# A minibinder on a Leptospira PF05899 protein

The binder covers a stretch of beta strands and the loops around them, a surface that mixes aliphatic side chains and tyrosines with exposed backbone and a few charges. The target is a PF05899 family protein from Leptospira, possibly one domain of it, and the binder is a helical chain of 68 residues.

Target sequence: MENQVYSGSSIVFMEAMDLSDVISYPIVDVIEGNPDAKIKVLRTKGARTGLMHVSVISAQPSKFHYKFKYDEAFQLIYGHLAILLDSGEQIEMKPGDILTVPAGHDSIFEIYEPSLKFVVVTCS

Starting binder: SVEGMTAKQLLDYLAVIKANYPEVVNEEVAKIVDAQGDGEIDADKLTPEEVERLRQLAAELLEKIKQQ

Modelled complex:
């Protein structure tokens, strides 16, 4: 059993602001602007969990729909953005702020300036 | 644009799609992403045919996402 636990056991290190080797992050439900989002994937699976997608994601000034299909937590590293949740709650984030959102919420992201966030997506 | 992506980039791209657009993912892609997450795929040892299959899958899924 223990020898069946693979990459979820690996330790991944990223130096701060090392955005080399990013790939395009597709955002299709765009309301305004061009997100031109990029993602650096650090992990896709945990050692004992199914999905554990850990990444950093950048985006440019824009407005787009986003559905939280899985539980998600993220911290804004730099930039400025707001999230309007289906509850009607609007949350404005400055650098350092952290938000966690359970699966199932619809939202609208508005990116006010070039922004970078650290993101963890997980489900059981 | 999946052209020019390395094998590792293609695997990461499929994982991104599965995490954000699970509704377009079929069983083949789900198994690939799961195997990648388990450390069962060495991107450096994939054959050219295997890399081209990843590129085809990524391109097809991206088109499905755009058509939603």

All structures and changes in binding described here are computed predictions, not measurements. Every swap is in the binder, and each variant is compared with the parent sequence, the best design up to that point.

## The first helix and the target's strands

How does A19V rate for predicted affinity: positive, negative or null? Positive, most likely. In the binder's first helix, A19 touches only target H53, while valine also reaches L51, Y70 and V121. Its branched side chain probably fills a hydrophobic space that alanine leaves open. A19V joins the parent sequence.

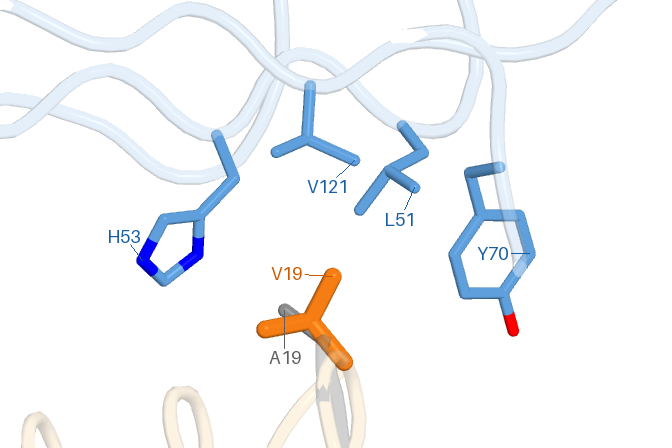
A19V beside target L51, H53, Y70 and V121, with the old side chain gray, the new one orange and target residues blue. Here and below, any dashes link polar atoms that lie close in one sampled model; the text counts only contacts that most of the models share.

Is the K8Y variant predicted to improve on the parent sequence? No, it is roughly equal. Neither lysine nor tyrosine makes a lasting target contact from this part of the first helix, so the ring has little to offer. K8 stays.

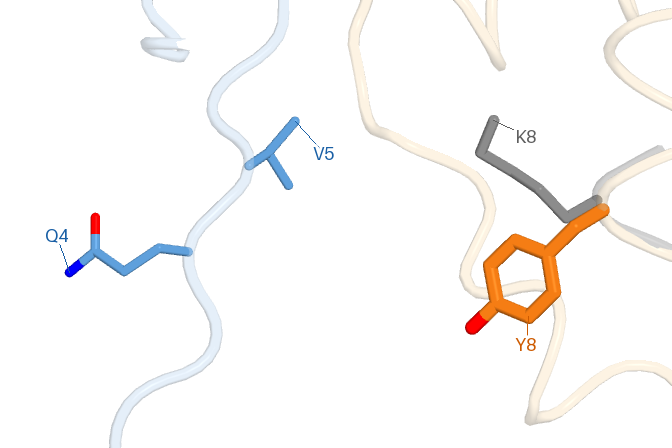
K8Y with target Q4 and V5.

## Around the rim of the interface

With G37A, would the binder be expected to hold the target more firmly? No, less firmly. G37, in the second helix, only grazes the target. Alanine rests against target K45 and makes a backbone hydrogen bond with target G8, but binder D34 loses its salt bridge to K45. Even a methyl group may crowd this close approach, and glycine is kept.

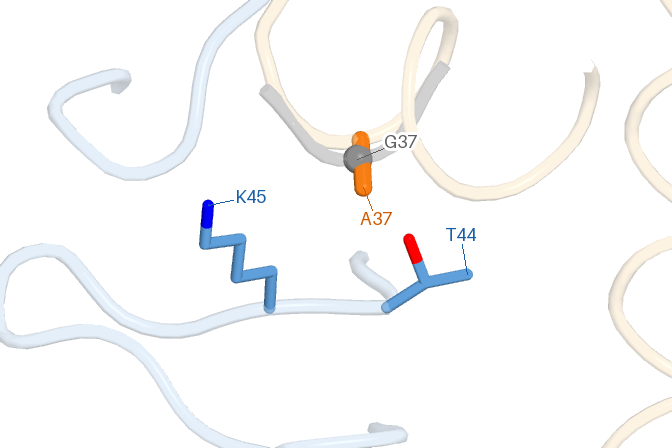
G37A with target T44 and K45.

Is the predicted effect of I65T/K66E on affinity positive, negative or null? Most likely negative, by a large margin. In the third helix, I65 lies against target V28, which the smaller, polar threonine hardly reaches. Binder residue 66 only skims V28 with either charge. Lost hydrophobic contact is a plausible cause, though the charge reversal may also matter. The pair is dropped.

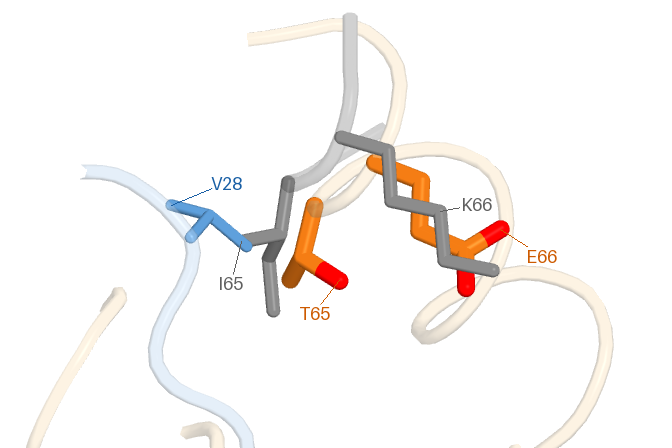
I65T/K66E with target V28.

Does D44S come out ahead of the parent sequence in the predictions? No, about level. This binder loop position has no persistent contact with the target as aspartate or serine, so its charge seems to matter little. D44 remains.

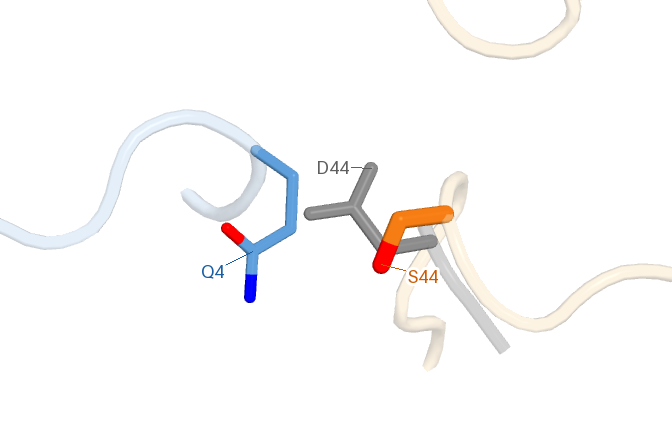
D44S with target Q4.

Would M5A/Y21S give a firmer modelled hold? No, a far weaker one. Binder Y21, in the loop after the first helix, hydrogen-bonds to the backbone of target P26 and leans on V28. Serine does neither and merely brushes target K69. M5A removes only a faint touch on target I23, so the missing tyrosine is the likelier cause, although the swaps are not separated. Neither is kept.

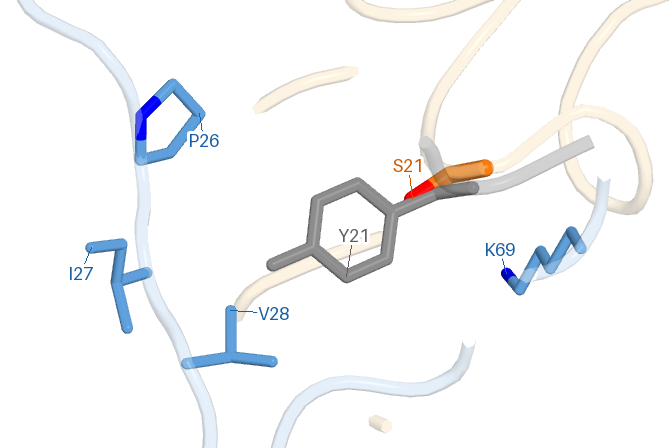
Y21S with target P26, I27, V28 and K69.

## The hollow by target H53 and the two lysines

Where does V19F fall for predicted affinity: positive, negative or null? Strongly negative, most likely. Phenylalanine keeps valine's contacts with target H53, Y70 and V121 but loses L51. That alone hardly explains so large a drop; the rigid ring may fit poorly where a compact side chain sits well. Valine stays.

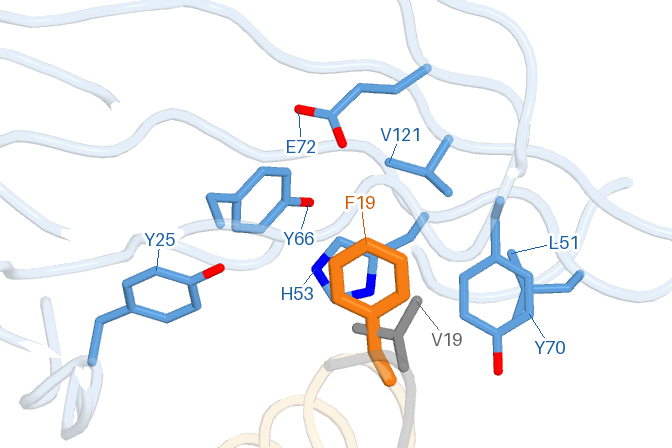
V19F among target Y25, L51, H53, Y66, Y70, E72 and V121.

Is Y21F/E23H a predicted improvement? No, a step backward. Binder F21 still lies against target P26 and V28 but has no hydroxyl to bond with the backbone. Nearby in the same loop, histidine gives up the salt bridge from binder E23 to target K69. Either lost polar link could be responsible, and the parent sequence stands.

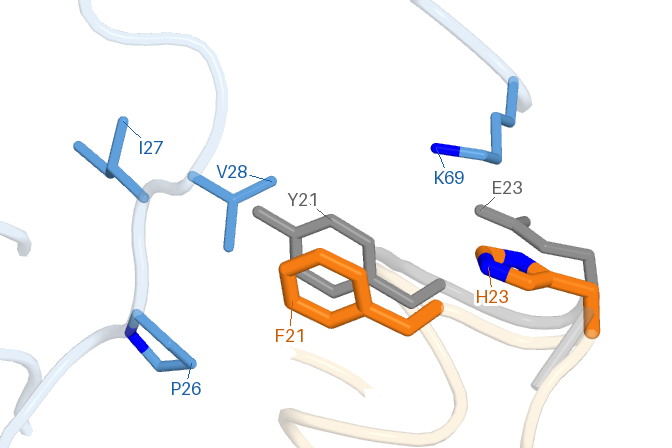
Y21F/E23H with target P26, I27, V28 and K69.

Given D38N, should the binder grip more firmly in the model? No, about as firmly as before. D38, in the second helix, forms a salt bridge with target K45. Asparagine stays against that lysine and hydrogen-bonds to it, which apparently serves about as well. D38 is retained.

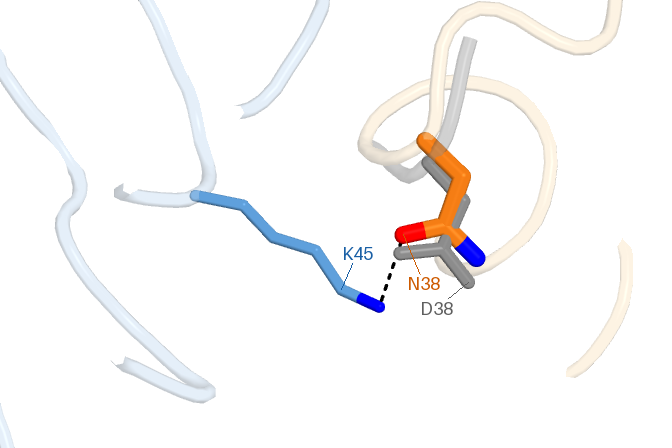
D38N with target K45.

Does G37E/E40K count as positive, negative or null for computed affinity? Negative, most likely. Glutamate at binder position 37 presses on target T44 and K45, while binder D34 loses its salt bridge and D38 its packing with K45. In the following loop, E40K gives up only a slight touch on target Y6. The echo of G37A suggests crowding at 37, though E40K may contribute. Both are discarded.

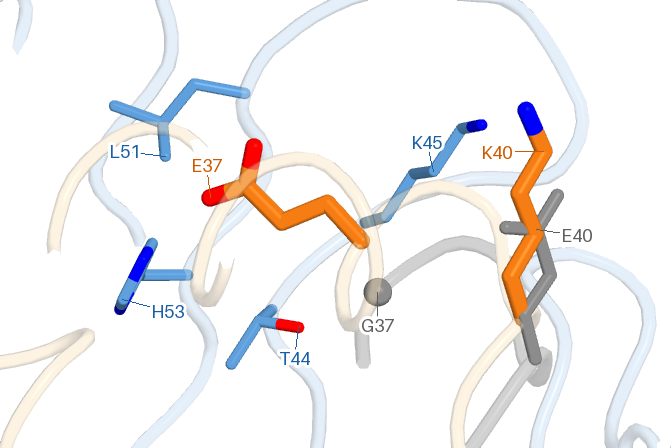
G37E/E40K with target T44, K45, L51 and H53.

## The target loop from D21 to V28 and the neighboring strands

Is Y13Q/I65V predicted to do better than the parent sequence? Yes, it is an improvement. In the first helix, Y13 covers target I23 and P26. Glutamine keeps I23 and adds a hydrogen bond to the backbone of target S24, while binder residue 65, now valine, shifts its contact from V28 to P26. The two may suit the loop by sharing its polar and greasy parts, but neither can be credited alone. Both are carried forward.

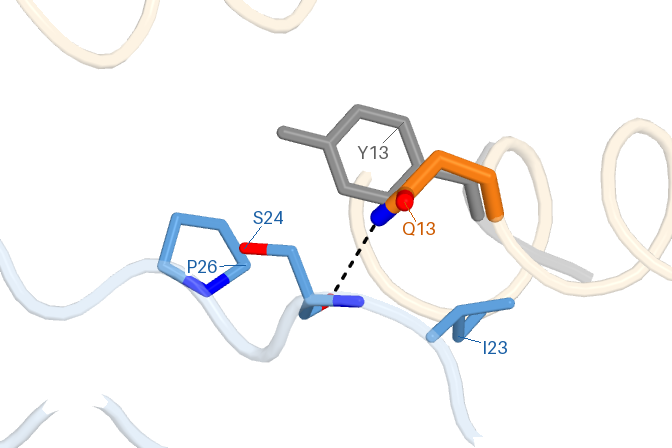
Y13Q with target I23, S24 and P26.

Would the modelled binder hold on more firmly with D12Y/V19W? No, less firmly. In the first helix, Y12 extends aspartate's contact with target V41 to V5, Y6 and T44, and hydrogen-bonds to the Y6 backbone. Tryptophan adds target V121 to valine's partners. Yet binder E23 and D34 lose their salt bridges to target K69 and K45. The two bulky rings may shift the binder's seating, and neither is adopted.

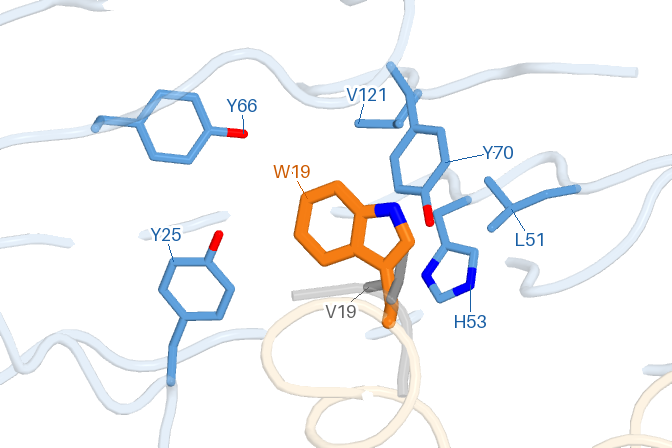
V19W among target Y25, L51, H53, Y66, Y70 and V121.

What is the predicted effect of Q13H on affinity: positive, negative or null? Negative, most likely. Histidine scarcely reaches target I23 and S24, losing glutamine's packing and backbone hydrogen bond. Binder K8 and Q9 gain polar links to target D21, but binder D12 also comes close to that like charge. Glutamine's flexible reach seems the better match, and it stays.

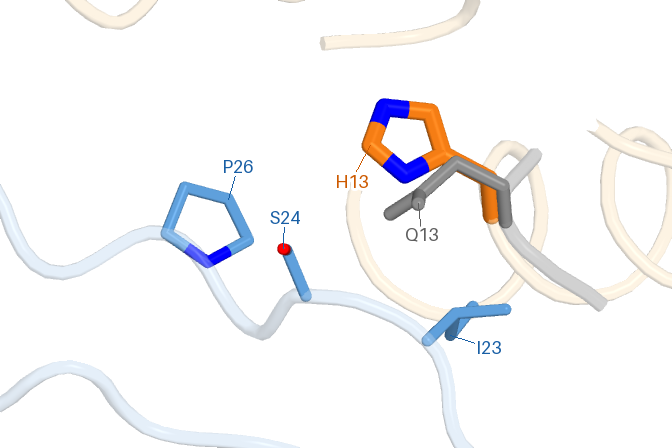
Q13H with target I23, S24 and P26.

Do the predictions put V19I/E40D above the parent sequence? No, they are roughly equal. Isoleucine keeps target L51, H53 and Y70 and regains V121, which valine no longer touches in this parent. Binder D40 only grazes target V5. A slightly longer branched side chain appears tolerated at 19, but the pair is not taken up.

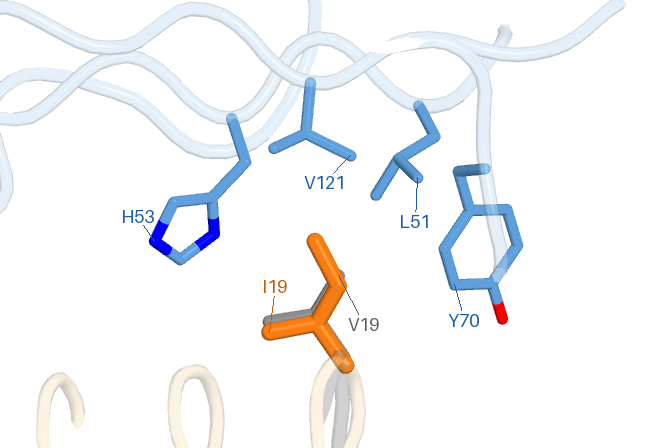
V19I with target L51, H53, Y70 and V121.

Is a firmer hold expected from Q9H/I41Y? No, a weaker one. In the first helix, Q9 touches target I23 and hydrogen-bonds to the backbone of V22. Histidine keeps I23 but bonds to target D21 instead. Binder loop residue 41 makes no regular target contact in either form. The exchanged hydrogen bond may be poorer, or tyrosine may disturb the binder's fold; the contacts do not settle it. Both swaps are left out.

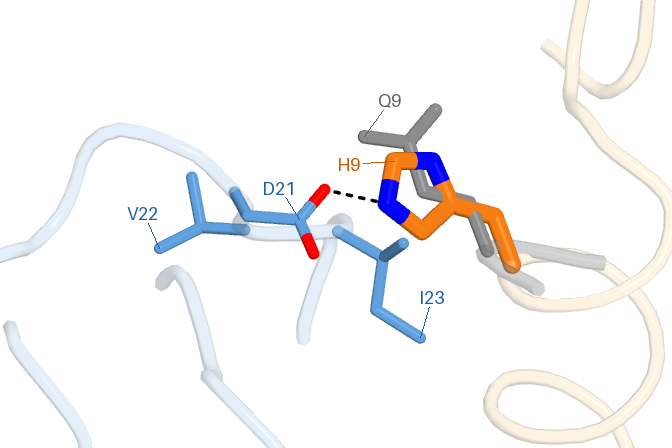
Q9H with target D21, V22 and I23.

How does N20Y rate for modelled affinity: positive, negative or null? Positive, most likely. At the end of the first helix, N20 touches and hydrogen-bonds to target Y25. Tyrosine gives up that bond but lies against both Y25 and target Y66, keeping the backbone hydrogen bond to target K69. Binder V19 also recovers its contact with V121. Broader aromatic packing probably outweighs the lost bond, and N20Y is kept.

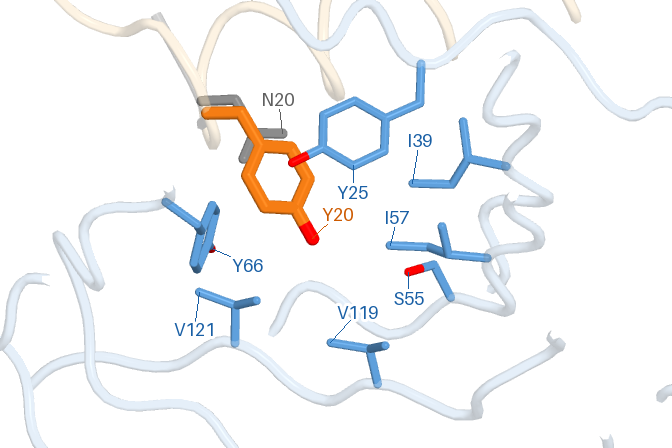
N20Y among target Y25, I39, S55, I57, Y66, V119 and V121.

## What this target wants from a binder

The best design carries Y13Q/A19V/N20Y/I65V and is predicted to bind far better than the starting one, with a confidently modelled interface.

Final binder: SVEGMTAKQLLDQLAVIKVYYPEVVNEEVAKIVDAQGDGEIDADKLTPEEVERLRQLAAELLEKVKQQ

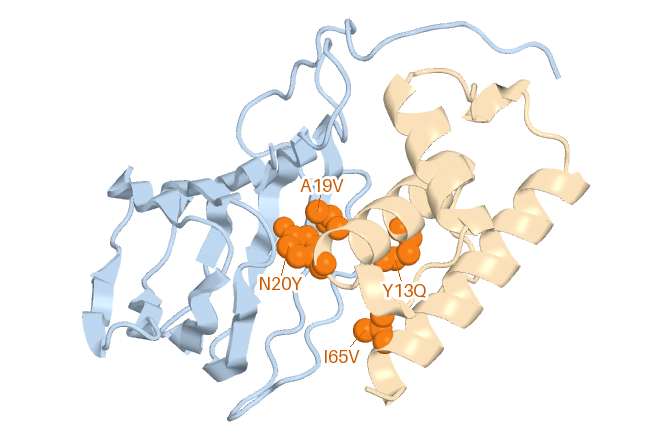
The whole final complex, with the target pale blue, the binder pale orange and side chains that differ from the start shown as orange spheres.

The predictions favor a compact, branched side chain at binder position 19, against target L51, H53, Y70 and V121, and a tyrosine at 20, against target Y25 and Y66. Along the target loop from I23 to V28, they favor binder Q13 and Y21, which combine packing with hydrogen bonds to exposed backbone, and a hydrophobic residue at 65. At the rim, binder E23 pairs with target K69, and binder D34 and D38 with target K45, although a neutral amide does about as well at 38.

The predictions argue against large rings at binder position 19, histidine at 13, and alanine or glutamate in place of G37. Variants that remove Y21 or put threonine at 65 also fare worse, though each carries a second swap. The swaps tried at 8 and 44, which lack steady target contact, change little, and added contacts are no guarantee of better predicted binding when existing ones are disturbed.